# Tuning an antibody against a DUF3718 protein

The target is a DUF3718 domain-containing protein from Gammaproteobacteria: MKYLSPLLLITCLAAASAQAAEPTAPGDCITLSADQQLVRNRADRDVLLRNGAQHYLVRFERSCSSAAMSPKLAFVTPGREGQLCGAGASNLRTNAQSCAIRAVDPITAEEFTRKARARQ

The starting binder is an antibody Fv: VH: QVQLVQSGAEVKKPGASVKVSCKGSGYTFTNQFMHWVRQAPGQRLEWIGEIFPHNGKARYNQKFKGRVTLTVDISASTAYMELSSLRSEDTAVYYCARRDGGGTLDIWGQGTLVTVSS VL: DVVMTQSPLSLPVTPGEPASISCRSSQSLLDDDGDNLLNWYLQKPGQSPQLLIYGASNRASGVPDRFSGSGSGTDFTLKISRVEAEDVGVYYCMQSGELPHTFGQGTKVEIK

The predicted pose of the binder on its target:
């Protein structure tokens, strides 16, 4: 909700499946939460994501500069609904682009806060 | 005052497993990533993987996938690296290193020599 | 994997003289914040690696100002303005921009 995050669609679908008891996908995938915050100020090659209590650097395969100002954003998780994955398996959709996600790199809360301030 | 203290040297036969411990002190253990890096004799440093103690989630160098397991015991402020199906090529010094709030490996353990010999 | 290439691999020095070590990465290490995800470590004989330089150019706490780092993108340099006996060991560059994190081959600095 904060910073115009479009998280609700994906999280609701995951919650509706009621299959959270299965193991989380290995590697670069994370399960998207309704409690999330997206920092996209001056976004180009990445955005910052807080997903529940966990923090990430979401890195794109190419420039995704439209993410900074797009009125609408949505994570698109084909084949693994609600699972944000790297290696081009997931996208951030903006009004102008569909930005393939190269990696979902975990970072600490301190790293997130520092980077978020640097982007102000 | 920040310290990482590792378990002692180990001698193993090929095919065995080893579990190295790394106890952190002087910082909030759950707030910082723990990384594992090894160094075979005369070779460069080689990254093995990382674990975030807060959630127990690990990521691995694909070279070691299937043979390495990273775990934590939060109550003991201790990280563990287990390497299975040991080969002579796994003879190395194994280091733990924490990732600071800036994203760098700033504090390293003293190293644990693991020798794999028949 | 990102390939890190150091040169020279062996660097005999006379105490009091400058030393320079090069590190090249196979891809840019520059992030969106303009930071280079390149660190330098020193491994003294019989010791663990210790952090010298982070973000290509920032000295870690307690590191003497005779150590300096420079460079951006793919080309990086560590300089020691006046080598001292305590500076002997193997110097490594490391990239932290991609998994797996990767190290250079190392540069062994020794007194000749």
């Amino acid at each position: 909700m904060k910073y115009l995050s479009p998280l609700l669609l994906i999280t609701c679908l995951a919650a509706a499946s009621a299959q959270a008891a299965e193991p989380t996908a290995p590697g670069d995938c994370i399960t998207l939460s309704a409690d999330q915050q997206l920092v996209r100020n001056r976004a180009d090659r990445d955005v910052l994501l807080r997903n529940g209590a966990q923090h990430y650097l979401v890195r794109f395969e190419r420039s995704c500069s439209s993410a900074a100002m797009s009125p609408k954003l949505a994570f698109v998780t084909p084949g693994r609904e609600g699972q944000l994955c790297g290696a081009g398996a997931s996208n951030l959709r903006t009004n102008a682009q569909s930005c393939a996600i190269r990696a979902v790199d975990p970072i600490t809360a301190e790293e997130f806060t520092r980077k978020a301030r640097a982007r102000q | 005052q920040v310290q990482l203290v590792q378990s002692g040297a180990e001698v193993k036969k090929p095919g065995a497993s080893v579990k190295v411990s790394c106890k952190g002190s002087g910082y909030t253990f759950t707030n910082q990533f723990m990384h594992w890096v090894r160094q075979a004799p005369g070779q460069r440093l080689e990254w093995i993987g990382e674990i975030f103690p807060h959630n127990g989630k690990a990521r691995y160098n694909q070279k070691f996938k299937g043979r390495v397991t990273l775990t934590v015991d939060i109550s003991a402020s201790t990280a563990y690296m287990e390497l299975s199906s040991l080969r002579s090529e796994d003879t190395a010094v194994y280091y733990c290193a924490r990732r600071d709030g800036g994203g760098t490996l700033d504090i390293w353990g003293q190293g644990t020599l693991v020798t794999v010999s028949s | 994997d990102v390939v890190m290439t150091q040169s020279p691999l062996s660097l005999p020095v006379t105490p009091g003289e400058p030393a320079s070590i090069s590190c090249r990465s196979s891809q840019s290490l520059l992030d969106d914040d303009g930071d280079n995800l390149l660190n330098w470590y020193l491994q003294k004989p019989g010791q663990s690696p210790q952090l010298l330089i982070y973000g290509a150019s920032n000295r870690a706490s307690g590191v003497p100002d005779r150590f300096s780092g420079s460079g951006s993108g793919t080309d990086f340099t560590l300089k020691i303005s006046r080598v001292e006996a305590e500076d002997v060991g193997v110097y490594y560059c490391m990239q932290s921009g991609e998994l797996p994190h990767t190290f250079g081959q190392g540069t062994k600095v020794e007194i000749k």

Antibody residues carry H: or L: for the heavy or light chain, each numbered sequentially, and target residues have no prefix. Every structure here is predicted, and every effect comes from a computed assessment of the interface rather than a measurement.

The site is rich in charge. The heavy chain meets Q54, the stretch from D105 to T108, and E111 on a helix. The light chain faces D44 through D46, the strand residues R59 and R102, and the helical K115 and R119. Each variant is built on and compared with the reference, the best design so far.

## CDR-L3 and CDR-H3

Problem: What does L:E98H do in CDR-L3?

Solution: It scores below the reference. The glutamate forms salt bridges with the target's R59 and R102, whereas the histidine variant cannot be placed reliably. A mostly neutral ring is probably a poor partner for these arginines.

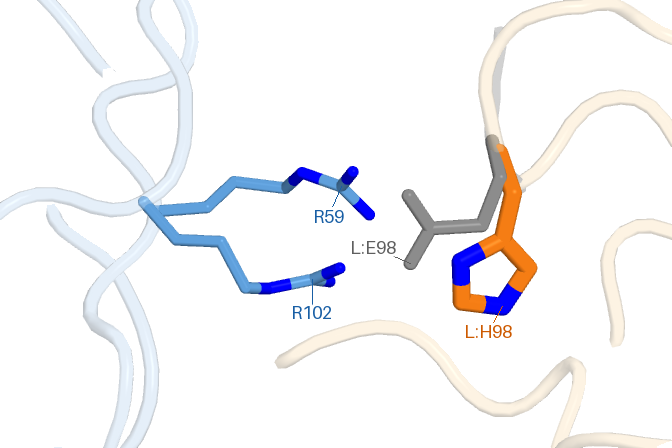
L:E98H laid onto the reference pose near R59 and R102, with the old side chain gray, the new one orange and target residues blue. In every panel, a dashed line is a polar contact in that particular model; the discussion ignores those that don't recur across predictions.

Problem: How does H:G102Y fare in CDR-H3?

Solution: It is expected to help and becomes the reference. Glycine only grazes E111 and R114. Tyrosine rests against R114, and the neighboring H:G101 gains a backbone hydrogen bond to that residue. The ring likely offers arginine a broad surface that glycine lacks.

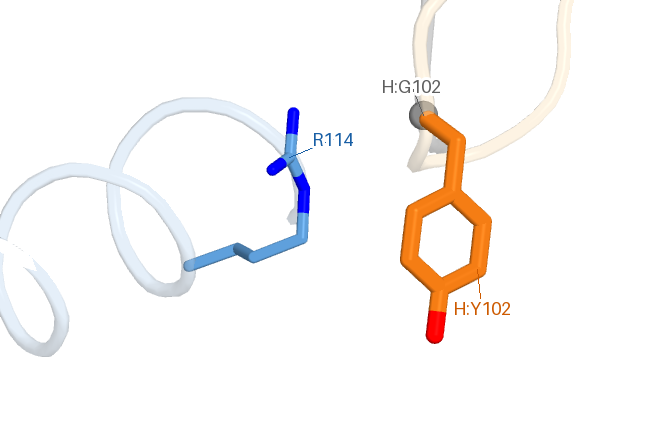
H:G102Y beside the target's R114.

Problem: What if H:R99I puts a hydrophobic residue in the same loop?

Solution: The variant scores far below the reference. Arginine donates a hydrogen bond to the P106 backbone and pairs with E111. Isoleucine can do neither, and no dependable pose emerges.

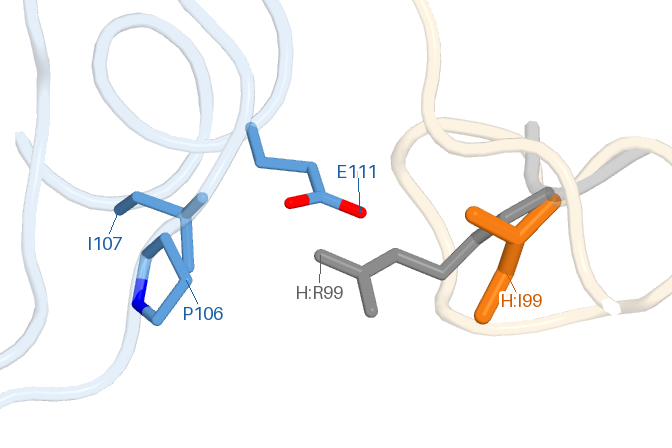
H:R99I laid onto the reference pose, with P106, I107 and E111.

Problem: What about reversing the charge with H:R99E?

Solution: This is computed to be strongly unfavorable, and the antibody's placement becomes uncertain. Glutamate cannot donate the hydrogen bond to P106, and it may repel E111.

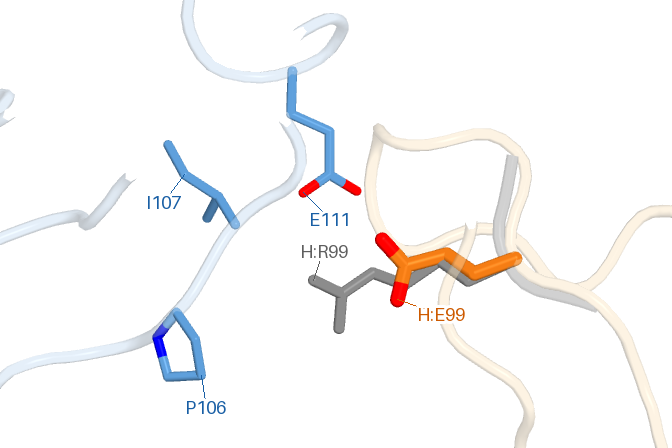
H:R99E overlaid on the reference pose near P106, I107 and E111.

Problem: How does the small, polar H:R99S compare?

Solution: It is expected to hurt badly and gives no trustworthy pose. Serine can form hydrogen bonds, but presumably lacks the reach for P106 and the charge for E111.

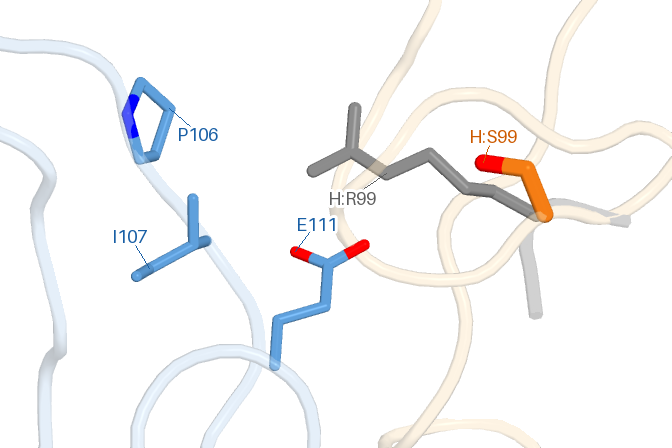
H:R99S set into the reference pose beside P106, I107 and E111.

Problem: What happens next door with H:D100K?

Solution: It scores about level with the reference and is not kept. Aspartate only brushes E111, and lysine finds no consistent partner. The modelled pose also changes, so the tie is hard to interpret.

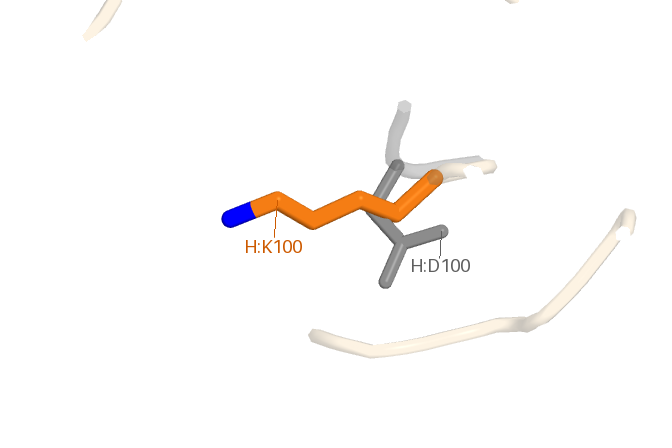
H:D100K, with the old binder laid onto the new pose.

## CDR-H1 and CDR-L1

Problem: Does H:N31K in CDR-H1 make a difference?

Solution: It scores above the reference and is carried forward. Asparagine and lysine both merely skim T108, so the contacts do not explain the gain.

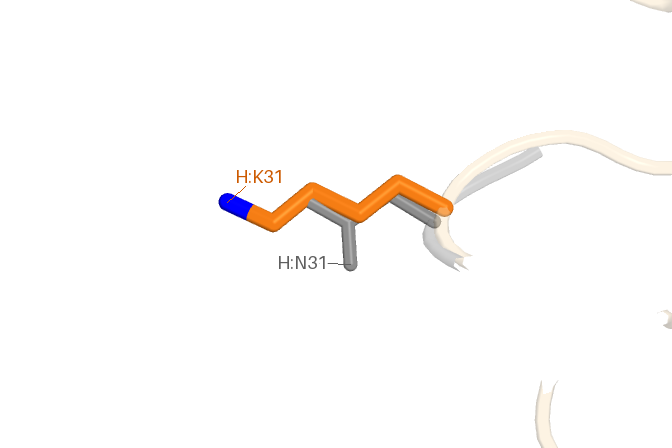
H:N31K, with no target residue close enough to draw.

Problem: What comes of removing a charge from CDR-L1 with L:D32Q?

Solution: The mutation is computed to be favorable and joins the reference. Aspartate hydrogen-bonds to the backbone of D44, R45 and D46 and forms a salt bridge with R45, but it sits near the negative charges of D44 and D46. Glutamine keeps the backbone bonds, extends them to R42 and lies against D46 and R119.

Less repulsion and longer reach plausibly outweigh losing both the salt bridge and the backbone hydrogen bond from L:G97 to the target's R59.

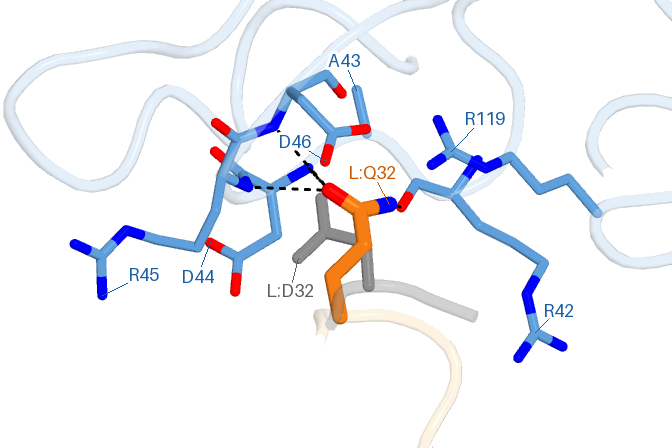
L:D32Q with R42 through D46 and R119.

Problem: How does a larger ring, H:F33W, fare in CDR-H1?

Solution: It scores far below the reference. Phenylalanine lies across P106, I107 and T108. Tryptophan adds a hydrogen bond to the P106 backbone but retains only the packing against P106, and the pose shifts.

Although H:H54 now leans on Q54, H:N55 loses its hold there, and H:R59 comes off P106. The extra bulk appears to push neighboring contacts out of place.

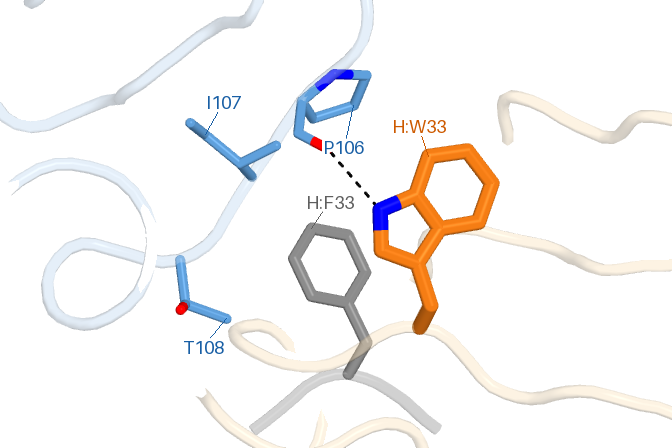
H:F33W with P106, I107 and T108.

## CDR-H3 and the target helix

Problem: What does H:G103K do in CDR-H3?

Solution: It is expected to help, and this variant becomes the reference. Glycine meets E111 through a backbone hydrogen bond, while lysine lies along E111 and forms a salt bridge, apparently taking over from H:R99, which loses its own.

Elsewhere, L:D35 pairs with R114, H:F52 settles against Q54, and L:Q32 trades packing with R119 for D44. The benefit may reflect these adjustments as well as the direct charge match.

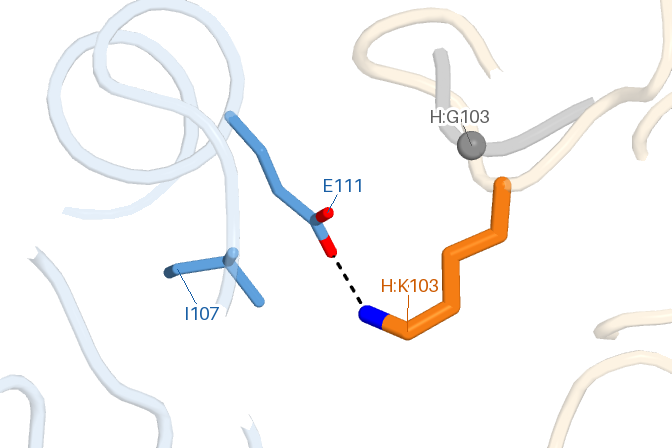
H:G103K beside I107 and E111.

## The light-chain loops

Problem: How does an aromatic residue, L:Q32Y, suit CDR-L1?

Solution: It is computed to be unfavorable. Of glutamine's hydrogen bonds to the R42, D44, R45 and D46 backbone, tyrosine preserves only the one to R42, and it rests against D44 but not D46. L:L30 and L:D31 also lose their backbone bonds to R45. A flexible amide seems to fit this stretch better than a rigid ring.

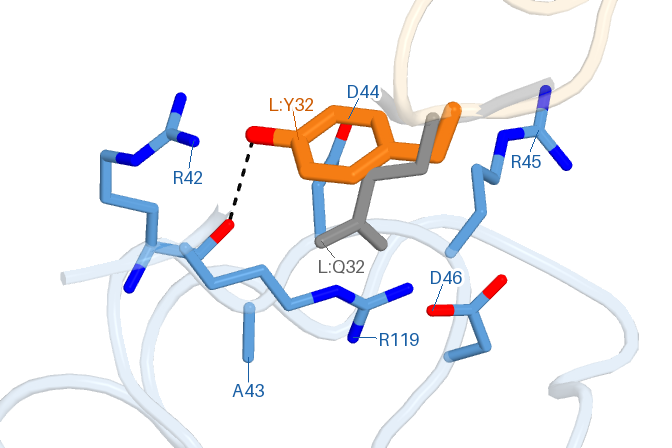
L:Q32Y with R42 through D46 and R119.

Problem: What about adding an acid nearby with L:L30E?

Solution: The effect is computed to be neutral, so leucine stays. Either residue bonds to R45 through its own backbone, which may be why the side chain matters little.

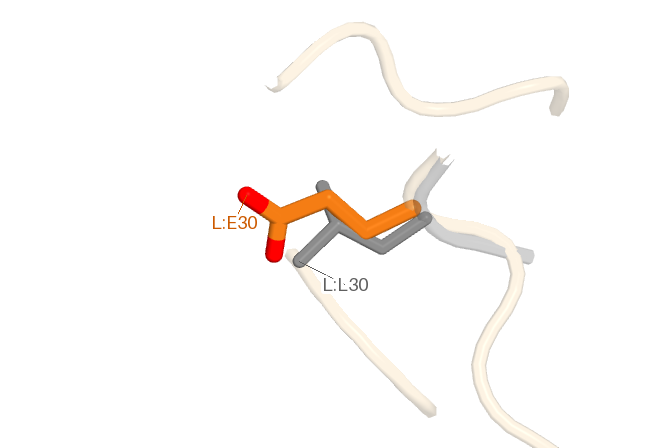
L:L30E, with no target residue near enough to show.

Problem: What follows from L:G97M in CDR-L3?

Solution: The variant roughly ties with the reference and is set aside. Like glycine, methionine makes only glancing contact with the target's R59, so its bulk seems to go unused.

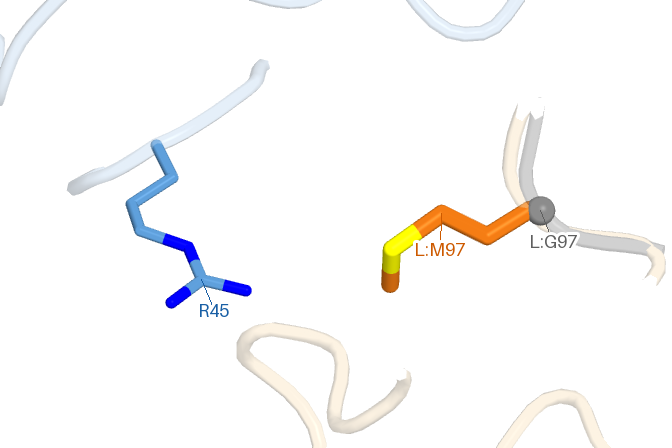
L:G97M with the target's R45.

## CDR-H2 and CDR-H3

Problem: How does H:H54N fare in CDR-H2?

Solution: Little change is expected, and histidine stays. Asparagine preserves the hydrogen bond to Q54, suggesting that either polar group can serve, although H:F52 no longer rests against that residue.

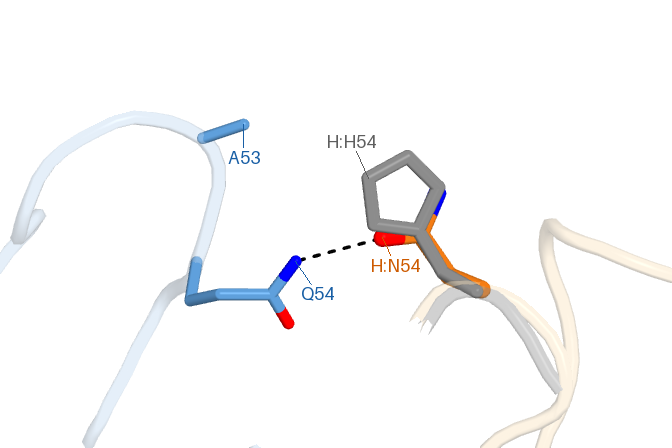
H:H54N beside A53 and Q54.

Problem: What does H:R99E do with H:K103 now in the loop?

Solution: It scores far below the reference, with no reliable pose. Arginine has by now given up its salt bridge but still bonds to the P106 backbone. That bond may matter in itself, though placing an acid near E111 could also be to blame.

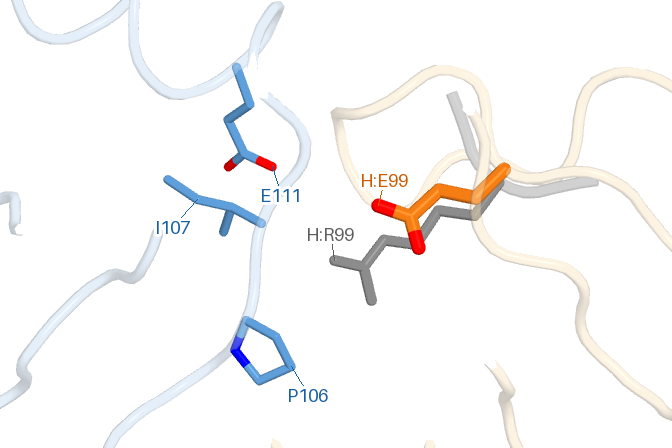
H:R99E laid onto the current reference pose near P106, I107 and E111.

## What the target wants

The best design carries H:N31K + H:G102Y + H:G103K + L:D32Q. It scores far above the start, and its interface is predicted with confidence.

Its sequence is: VH: QVQLVQSGAEVKKPGASVKVSCKGSGYTFTKQFMHWVRQAPGQRLEWIGEIFPHNGKARYNQKFKGRVTLTVDISASTAYMELSSLRSEDTAVYYCARRDGYKTLDIWGQGTLVTVSS VL: DVVMTQSPLSLPVTPGEPASISCRSSQSLLDQDGDNLLNWYLQKPGQSPQLLIYGASNRASGVPDRFSGSGSGTDFTLKISRVEAEDVGVYYCMQSGELPHTFGQGTKVEIK

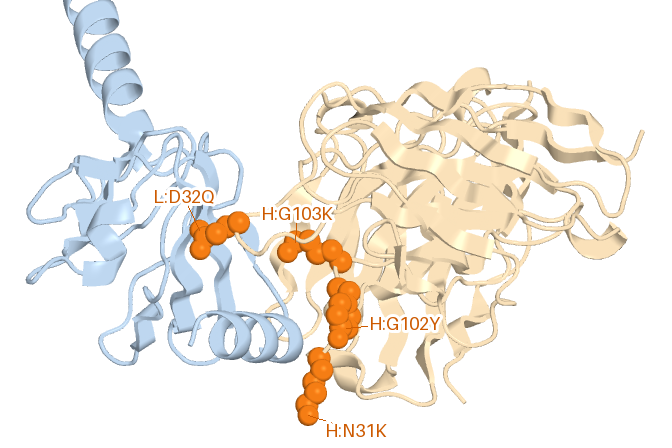
The final complex, with the target pale blue, the binder pale orange and the mutated side chains as orange spheres.

Around P106, the predictions favor arginine at H:99 to reach the target backbone and phenylalanine at H:33 to lie across P106 through T108. Along the helix, they favor tyrosine at H:102 against R114 and lysine at H:103 against E111. At L:32 they prefer a neutral, flexible amide that can bond to the backbone between R42 and D46. Lysine is also preferred at H:31, for reasons the contacts leave open.

Matched charges complete the modelled interface: L:D31, L:D33 and L:D35 face the basic patch of R114, K115 and R119, L:E98 meets R59 and R102, and H:R59 pairs with D105. Polar side chains at H:54 and H:55 engage Q54.

The mutations tried at H:54, H:100, L:30 and L:97 make little computed difference. The predictions argue against replacing H:R99, trading L:E98 for histidine, enlarging H:F33 to tryptophan, or putting an acid or a bulky ring at L:32.